Changing a nanobody against a Pomacea canaliculata fatty-acid binding protein

The target is the cytosolic fatty-acid binding proteins domain-containing protein from Pomacea canaliculata.

Target sequence: MESLLGKWQVINSESEGLDEYFRKNDTPAEDRYALTSTQWTQSFLKDGDQWVSETAYGEIKDTLKFKLGQEVTHTTLRGKSLVGTFNIKDNKLVGSGTEDGIPFSSCDYVADGKLRAAFTLNGATAKFLLRKV

Starting nanobody, numbered sequentially along the chain: EVQLLESGGGLVQPGGSLRLSCAASGRSVSYLNMAWFRQAPGKERELVSEIKRSGSTKYADSVKGRFTISRDNSKNTLYLQMNSLKPEDTAVYYCNAIDNDGDYYGYYWGQGTLVTVSS

In silico complex, binder last:
Amino acid sequence: MESLLGKWQVINSESEGLDEYFRKNDTPAEDRYALTSTQWTQSFLKDGDQWVSETAYGEIKDTLKFKLGQEVTHTTLRGKSLVGTFNIKDNKLVGSGTEDGIPFSSCDYVADGKLRAAFTLNGATAKFLLRKV
Amino acid sequence: EVQLLESGGGLVQPGGSLRLSCAASGRSVSYLNMAWFRQAPGKERELVSEIKRSGSTKYADSVKGRFTISRDNSKNTLYLQMNSLKPEDTAVYYCNAIDNDGDYYGYYWGQGTLVTVSS
């Protein structure tokens, strides 16, 4: 849990499942480019009992605030409505819910000093490996 | 901070040619991966062409053989040469730059320049 805290930068060569994820979800070209071509970052911090999760593509940021076990509604950078709940299970941050009514799940954890992130939407999973920065 | 300013858009007849420019400031284009995107009315923004810092280029299938991306390091400018223009090329064209230089990271967009291809 505390190991997740900090700022993590994607290792683009280690990303997996993106072609299928983009195809199944009709991911816009701008988003595909951002995810594959930038050294985007994921950061986690806690502000009291509130978690703050931020994905950043330079100055373009998507910030999600949540409390464990409490449903949150979040508007993504693309204007989609994400409704979900995040919990700690087996030292992993796991999320589930919907994005514009489409089921999602997520899993974020640290192993071997690196952040391993997976996001599943519409049955397709994108996986990322991130180094601490 | 990188700033990007597109120019060279305008009205052109089918079959015509146009060259877009994207002047960069704040960083040499030699350190940047750069790209052109376009957005037609009612459509999502799409990648047109990309030039990596290494000089490697890629093109959308719809523009291959007609469009050429290039840059001039002495003028700190990215170009898009558009030949054999078609009405479906009508769009606002956006310049994009990515700075992935070791300890520094940046992701920048220009404001766009309108290209209209019509009689």

Nothing here is measured in a laboratory: every structure and every effect on binding is a computed prediction.

The first candidate changes Y to R at position 105, in the binder's CDR3 loop, and is predicted to bind far worse than the starting design. Y105 hydrogen bonds to target T38 and lies against T38, Q39, Y57 and G58. With arginine, the binder cannot be placed reliably, so its new contacts are unknown. A long, charged side chain may be a poor match for this uncharged patch. The starting design remains the current lead.

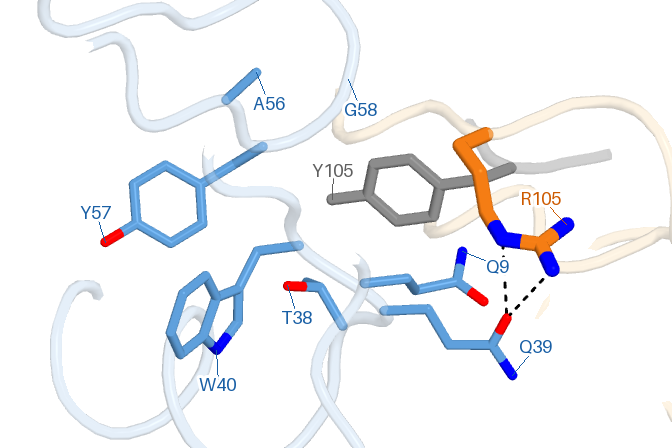
Y to R at position 105, with the old side chain gray, the new one orange, and target residues including T38, Q39, Y57 and G58 blue. Here and below, any dashes link polar atoms that lie close in one sampled model; a bond that most other predictions lack is treated as absent in the text.

If I is changed to L at position 98, also in CDR3, predicted binding falls sharply. I98 nestles against target Y33, S37 and T38, whereas the leucine candidate has no dependable bound arrangement and is dropped. The two side chains are equal in size and both hydrophobic, which suggests that shape matters: isoleucine branches next to the backbone, leucine one carbon farther out.

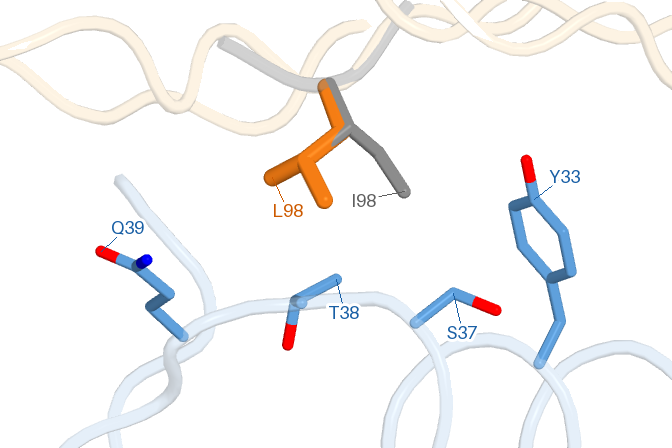
I to L at position 98, overlaid on the earlier pose beside target Y33, S37 and T38.

Next to the current lead, the candidate with Y to A at position 105 is predicted to bind better. Alanine gives up the hydrogen bond to target T38 but still touches Q39, and its backbone now hydrogen bonds to that of target G58. Elsewhere, binder F37 meets target A29, binder N100 meets target T38, and binder Y107 hydrogen bonds to the backbone of target E30, while binder E44 leaves target P28. A small side chain probably lets the loop settle in a way that neither tyrosine nor arginine allows. This candidate becomes the current lead.

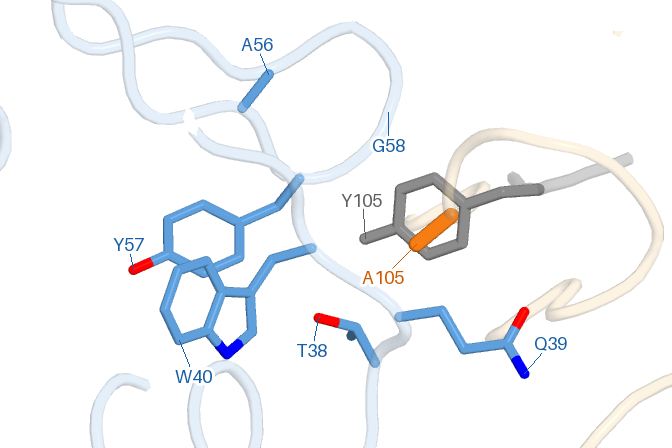
Y to A at position 105, with target T38, Q39, Y57 and G58.

The change of N to S at position 96, in CDR3, is computed to be strongly destabilizing for binding. Both side chains only graze target Y33, although binder Y107 loses its contact with target I60. These small differences do not readily explain so large an effect. The current lead keeps N96.

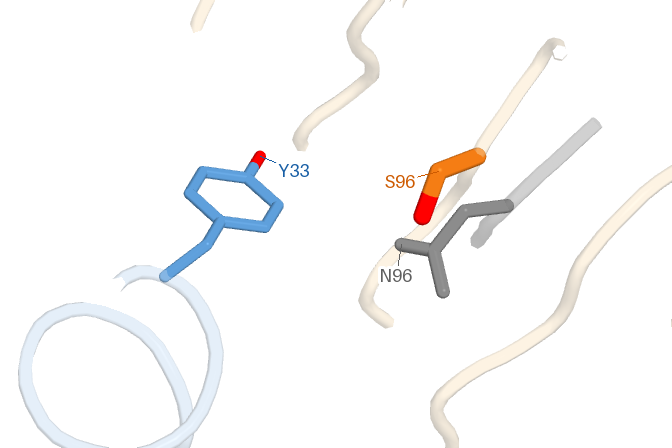
N to S at position 96, beside target Y33.

Once G to S at position 106 is introduced, the modelled interaction weakens greatly. This CDR3 glycine just brushes target G58, and the serine candidate yields no trustworthy complex. Glycine can adopt backbone angles that are costly for other residues, so the loop may need that freedom, or may lack room for a side chain. G106 stays.

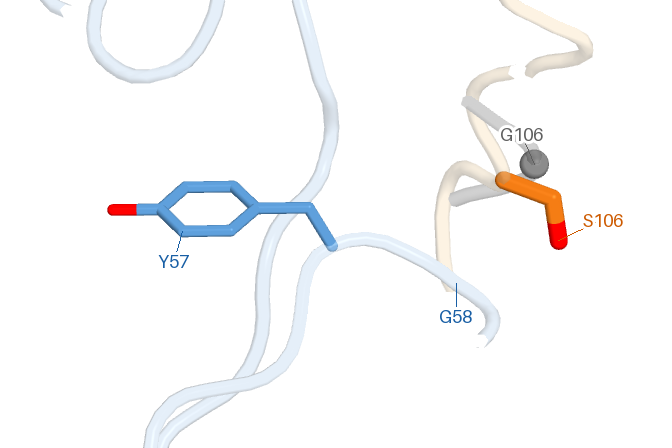
G to S at position 106, overlaid on the earlier pose near target Y57 and G58.

The predicted binding outlook for Y to R at position 107, in CDR3, is strongly negative. Y107 hydrogen bonds to the backbone of target E30 and rests among target A34, T38, Y57 and I60. Arginine leaves the binder's placement uncertain, perhaps because it puts a flexible, charged group where a ring meets largely nonpolar surfaces. The change is discarded.

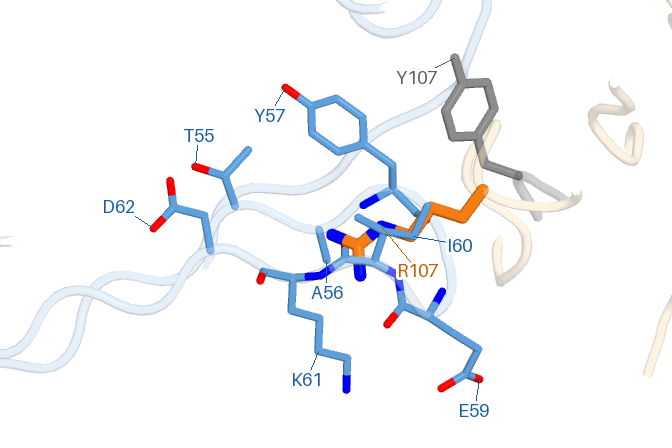
Y to R at position 107, overlaid on the earlier pose near target Y57, E59 and I60.

Changing N to Q at position 33, in the binder's CDR1, is predicted to favor binding. Binder N33 makes no consistent contact with the target, but glutamine hydrogen bonds to target Y33. Its extra methylene group plausibly brings the same amide within reach. Binder L47 and N96 also come to rest against that tyrosine, and the backbone of binder G102 gains a hydrogen bond to target Q9. The current lead now carries Q33 and A105.

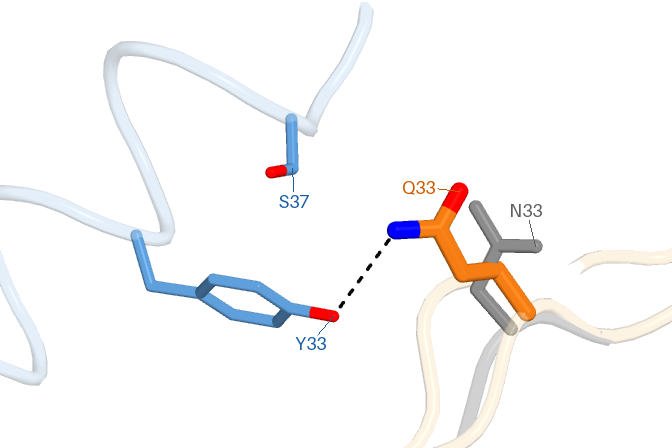
N to Q at binder position 33, with target Y33 and S37.

If N is changed to S at position 100, in CDR3, expected binding drops steeply. N100 hydrogen bonds to the backbone of target S37 and Q39 and touches T38 and Q39, while serine retains only the touch on Q39. Binder A35 and N96 also lose target Y33, and the bond from binder G102 to target Q9 disappears, though binder R45 gains target E30. Serine is probably too short to replace an amide that bridges two backbone sites. N100 is retained.

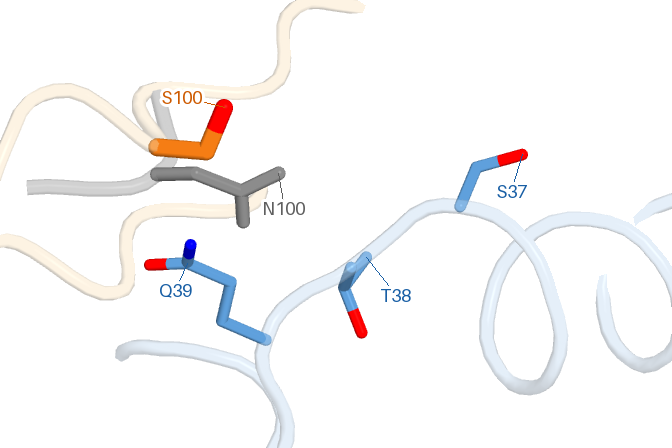
N to S at position 100, with target S37, T38 and Q39.

Compared with the current lead, the candidate with Y to N at position 107 is predicted to bind much worse. In this lead, Y107 lies against target Y33, A34, T38 and Y57 and still bonds to the E30 backbone. Asparagine gives no reliable binding geometry and is set aside. Its amide can form hydrogen bonds, but presumably lacks the reach and broad face of tyrosine.

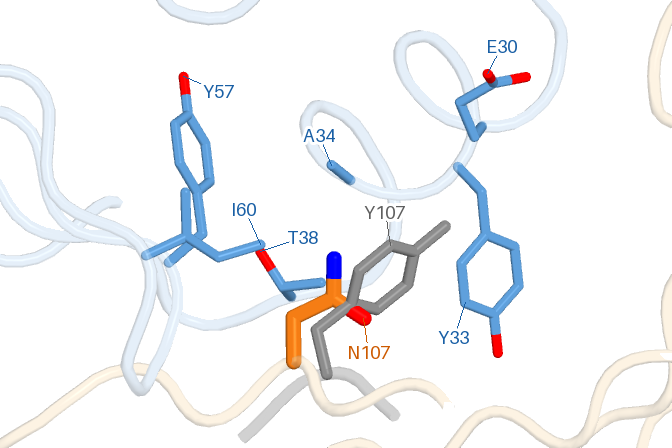
Y to N at position 107, among target E30, Y33, A34, T38 and Y57.

The change of Y to S at position 107 is computed to destabilize binding severely. No credible complex emerges to show what becomes of the tyrosine's contacts. Serine keeps a hydroxyl group, but likely can neither carry it to the backbone of target E30 nor fill the space beside target A34 and Y57. The current lead is unchanged.

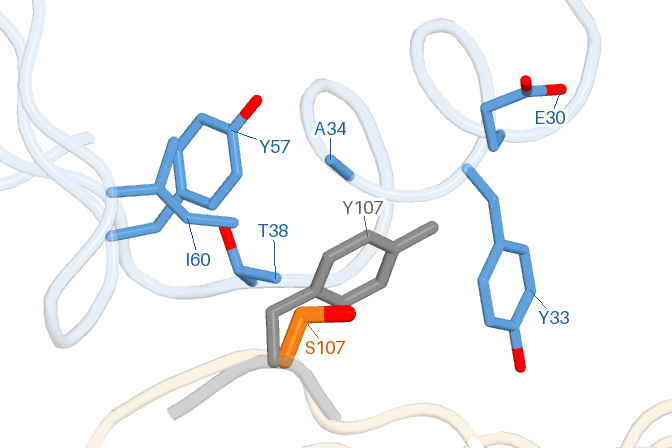
Y to S at position 107, overlaid on the earlier pose among target E30, A34, T38 and Y57.

Once E to D at position 50 is introduced in CDR2, the predicted interaction strengthens. E50 already hydrogen bonds to target Y33. Aspartate preserves that bond and also sits snugly against the tyrosine, although binder N96 loses its own contact there. Since the charge is the same, the gain probably comes from the fit of a shorter, less flexible side chain. D50 joins Q33 and A105 in the current lead.

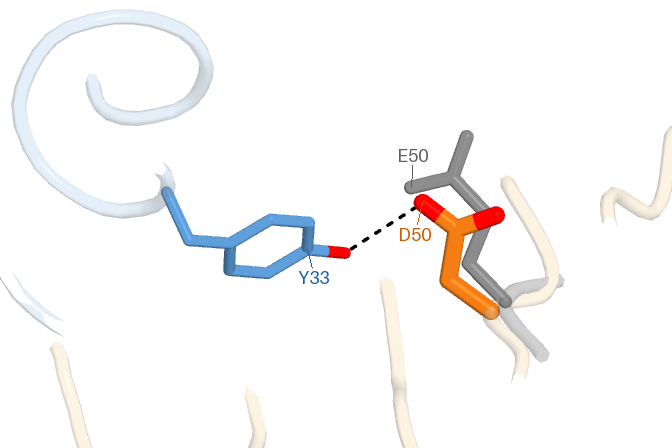
E to D at position 50, beside target Y33.

For D to W at position 101, in CDR3, the predicted outlook is roughly neutral. Aspartate and tryptophan alike make only glancing contact with target Q39. When such different side chains fare about equally, the position probably contributes little to the interface. The current lead keeps D101.

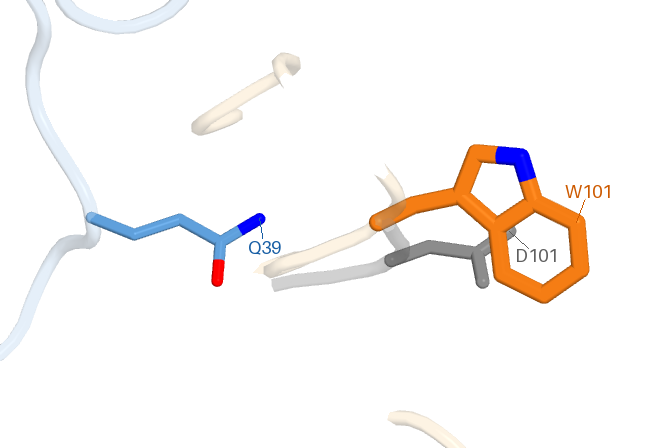
D to W at position 101, beside target Q39.

Changing I to H at position 98 is predicted to disfavor binding heavily. Isoleucine's fit against target Y33, S37 and T38 gives way to a complex too uncertain to interpret. A flat, polar ring seems unable to stand in for the branched hydrocarbon, in keeping with the shape preference suggested by leucine. I98 stays.

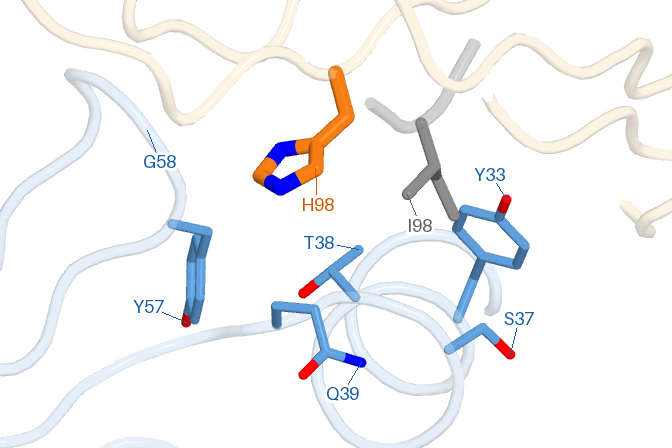
I to H at position 98, with target Y33, S37 and T38.

If Y is changed to R at position 107, now in a lead carrying Q33 and D50, predicted binding again falls a long way. As before, the arginine candidate has no well-defined position on the target. The added contacts around target Y33 apparently cannot make up for removing the binder's ring and its bond to target E30. The change is not kept.

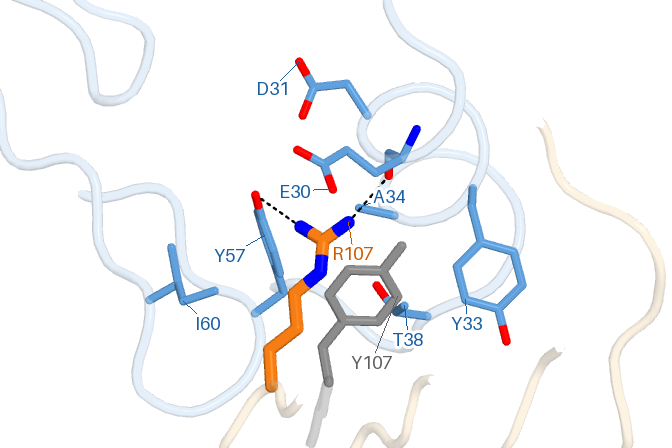
Y to R at position 107, among target E30, Y33, A34, T38 and Y57.

Next to the current lead, the candidate with I to K at position 98 is expected to bind far worse. Its placement is too doubtful to assign contacts. Lysine would bring a charge to the spot where isoleucine meets target Y33, S37 and T38, and, like leucine and histidine, it probably fails to reproduce that fit. The current lead stands.

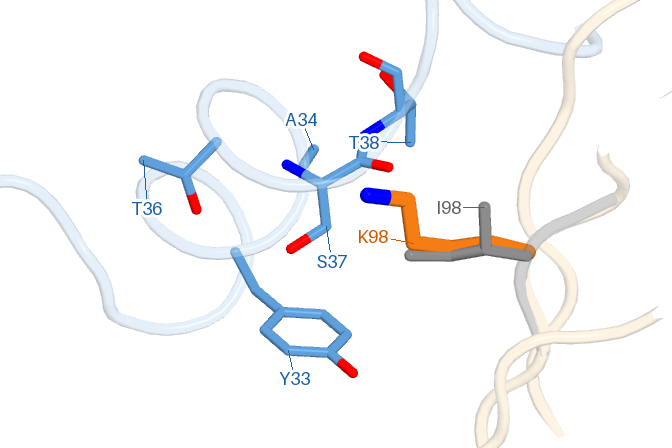
I to K at position 98, overlaid on the earlier pose near target Y33, S37 and T38.

The best design overall combines N to Q at position 33, E to D at position 50 and Y to A at position 105. It is predicted to bind far better than the starting nanobody, and its interface is modelled with confidence.

Final sequence: EVQLLESGGGLVQPGGSLRLSCAASGRSVSYLQMAWFRQAPGKERELVSDIKRSGSTKYADSVKGRFTISRDNSKNTLYLQMNSLKPEDTAVYYCNAIDNDGDYAGYYWGQGTLVTVSS

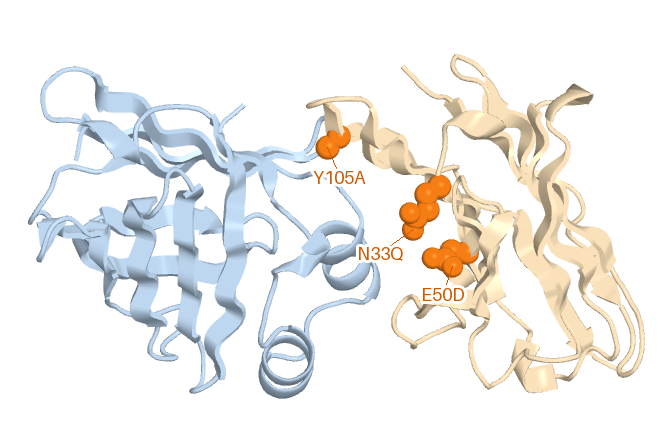
The whole final complex, with the target pale blue, the binder pale orange and the side chains that differ from the start as orange spheres.

The predictions favor a binder that surrounds target Y33, on a helix, with both polar and nonpolar partners. Glutamine at binder position 33 and aspartate at 50 supply hydrogen bonds from side chains of suitable length, while binder A35, F37, L47 and I98 supply hydrophobic surface. In CDR3, they favor isoleucine at 98, asparagine at 100 to bridge the backbone of target S37 and Q39, and tyrosine at 107 to span the helix and target Y57 while bonding to the E30 backbone. Small residues are preferred just before that tyrosine: alanine at 105, whose backbone pairs with target G58, and glycine at 106.

The changes to avoid, on these predictions, are arginine at 105, serine at 96, 100 or 106, a charged or small polar residue at 107, and leucine, histidine or lysine at 98. Position 101 tolerates tryptophan, but with no expected gain.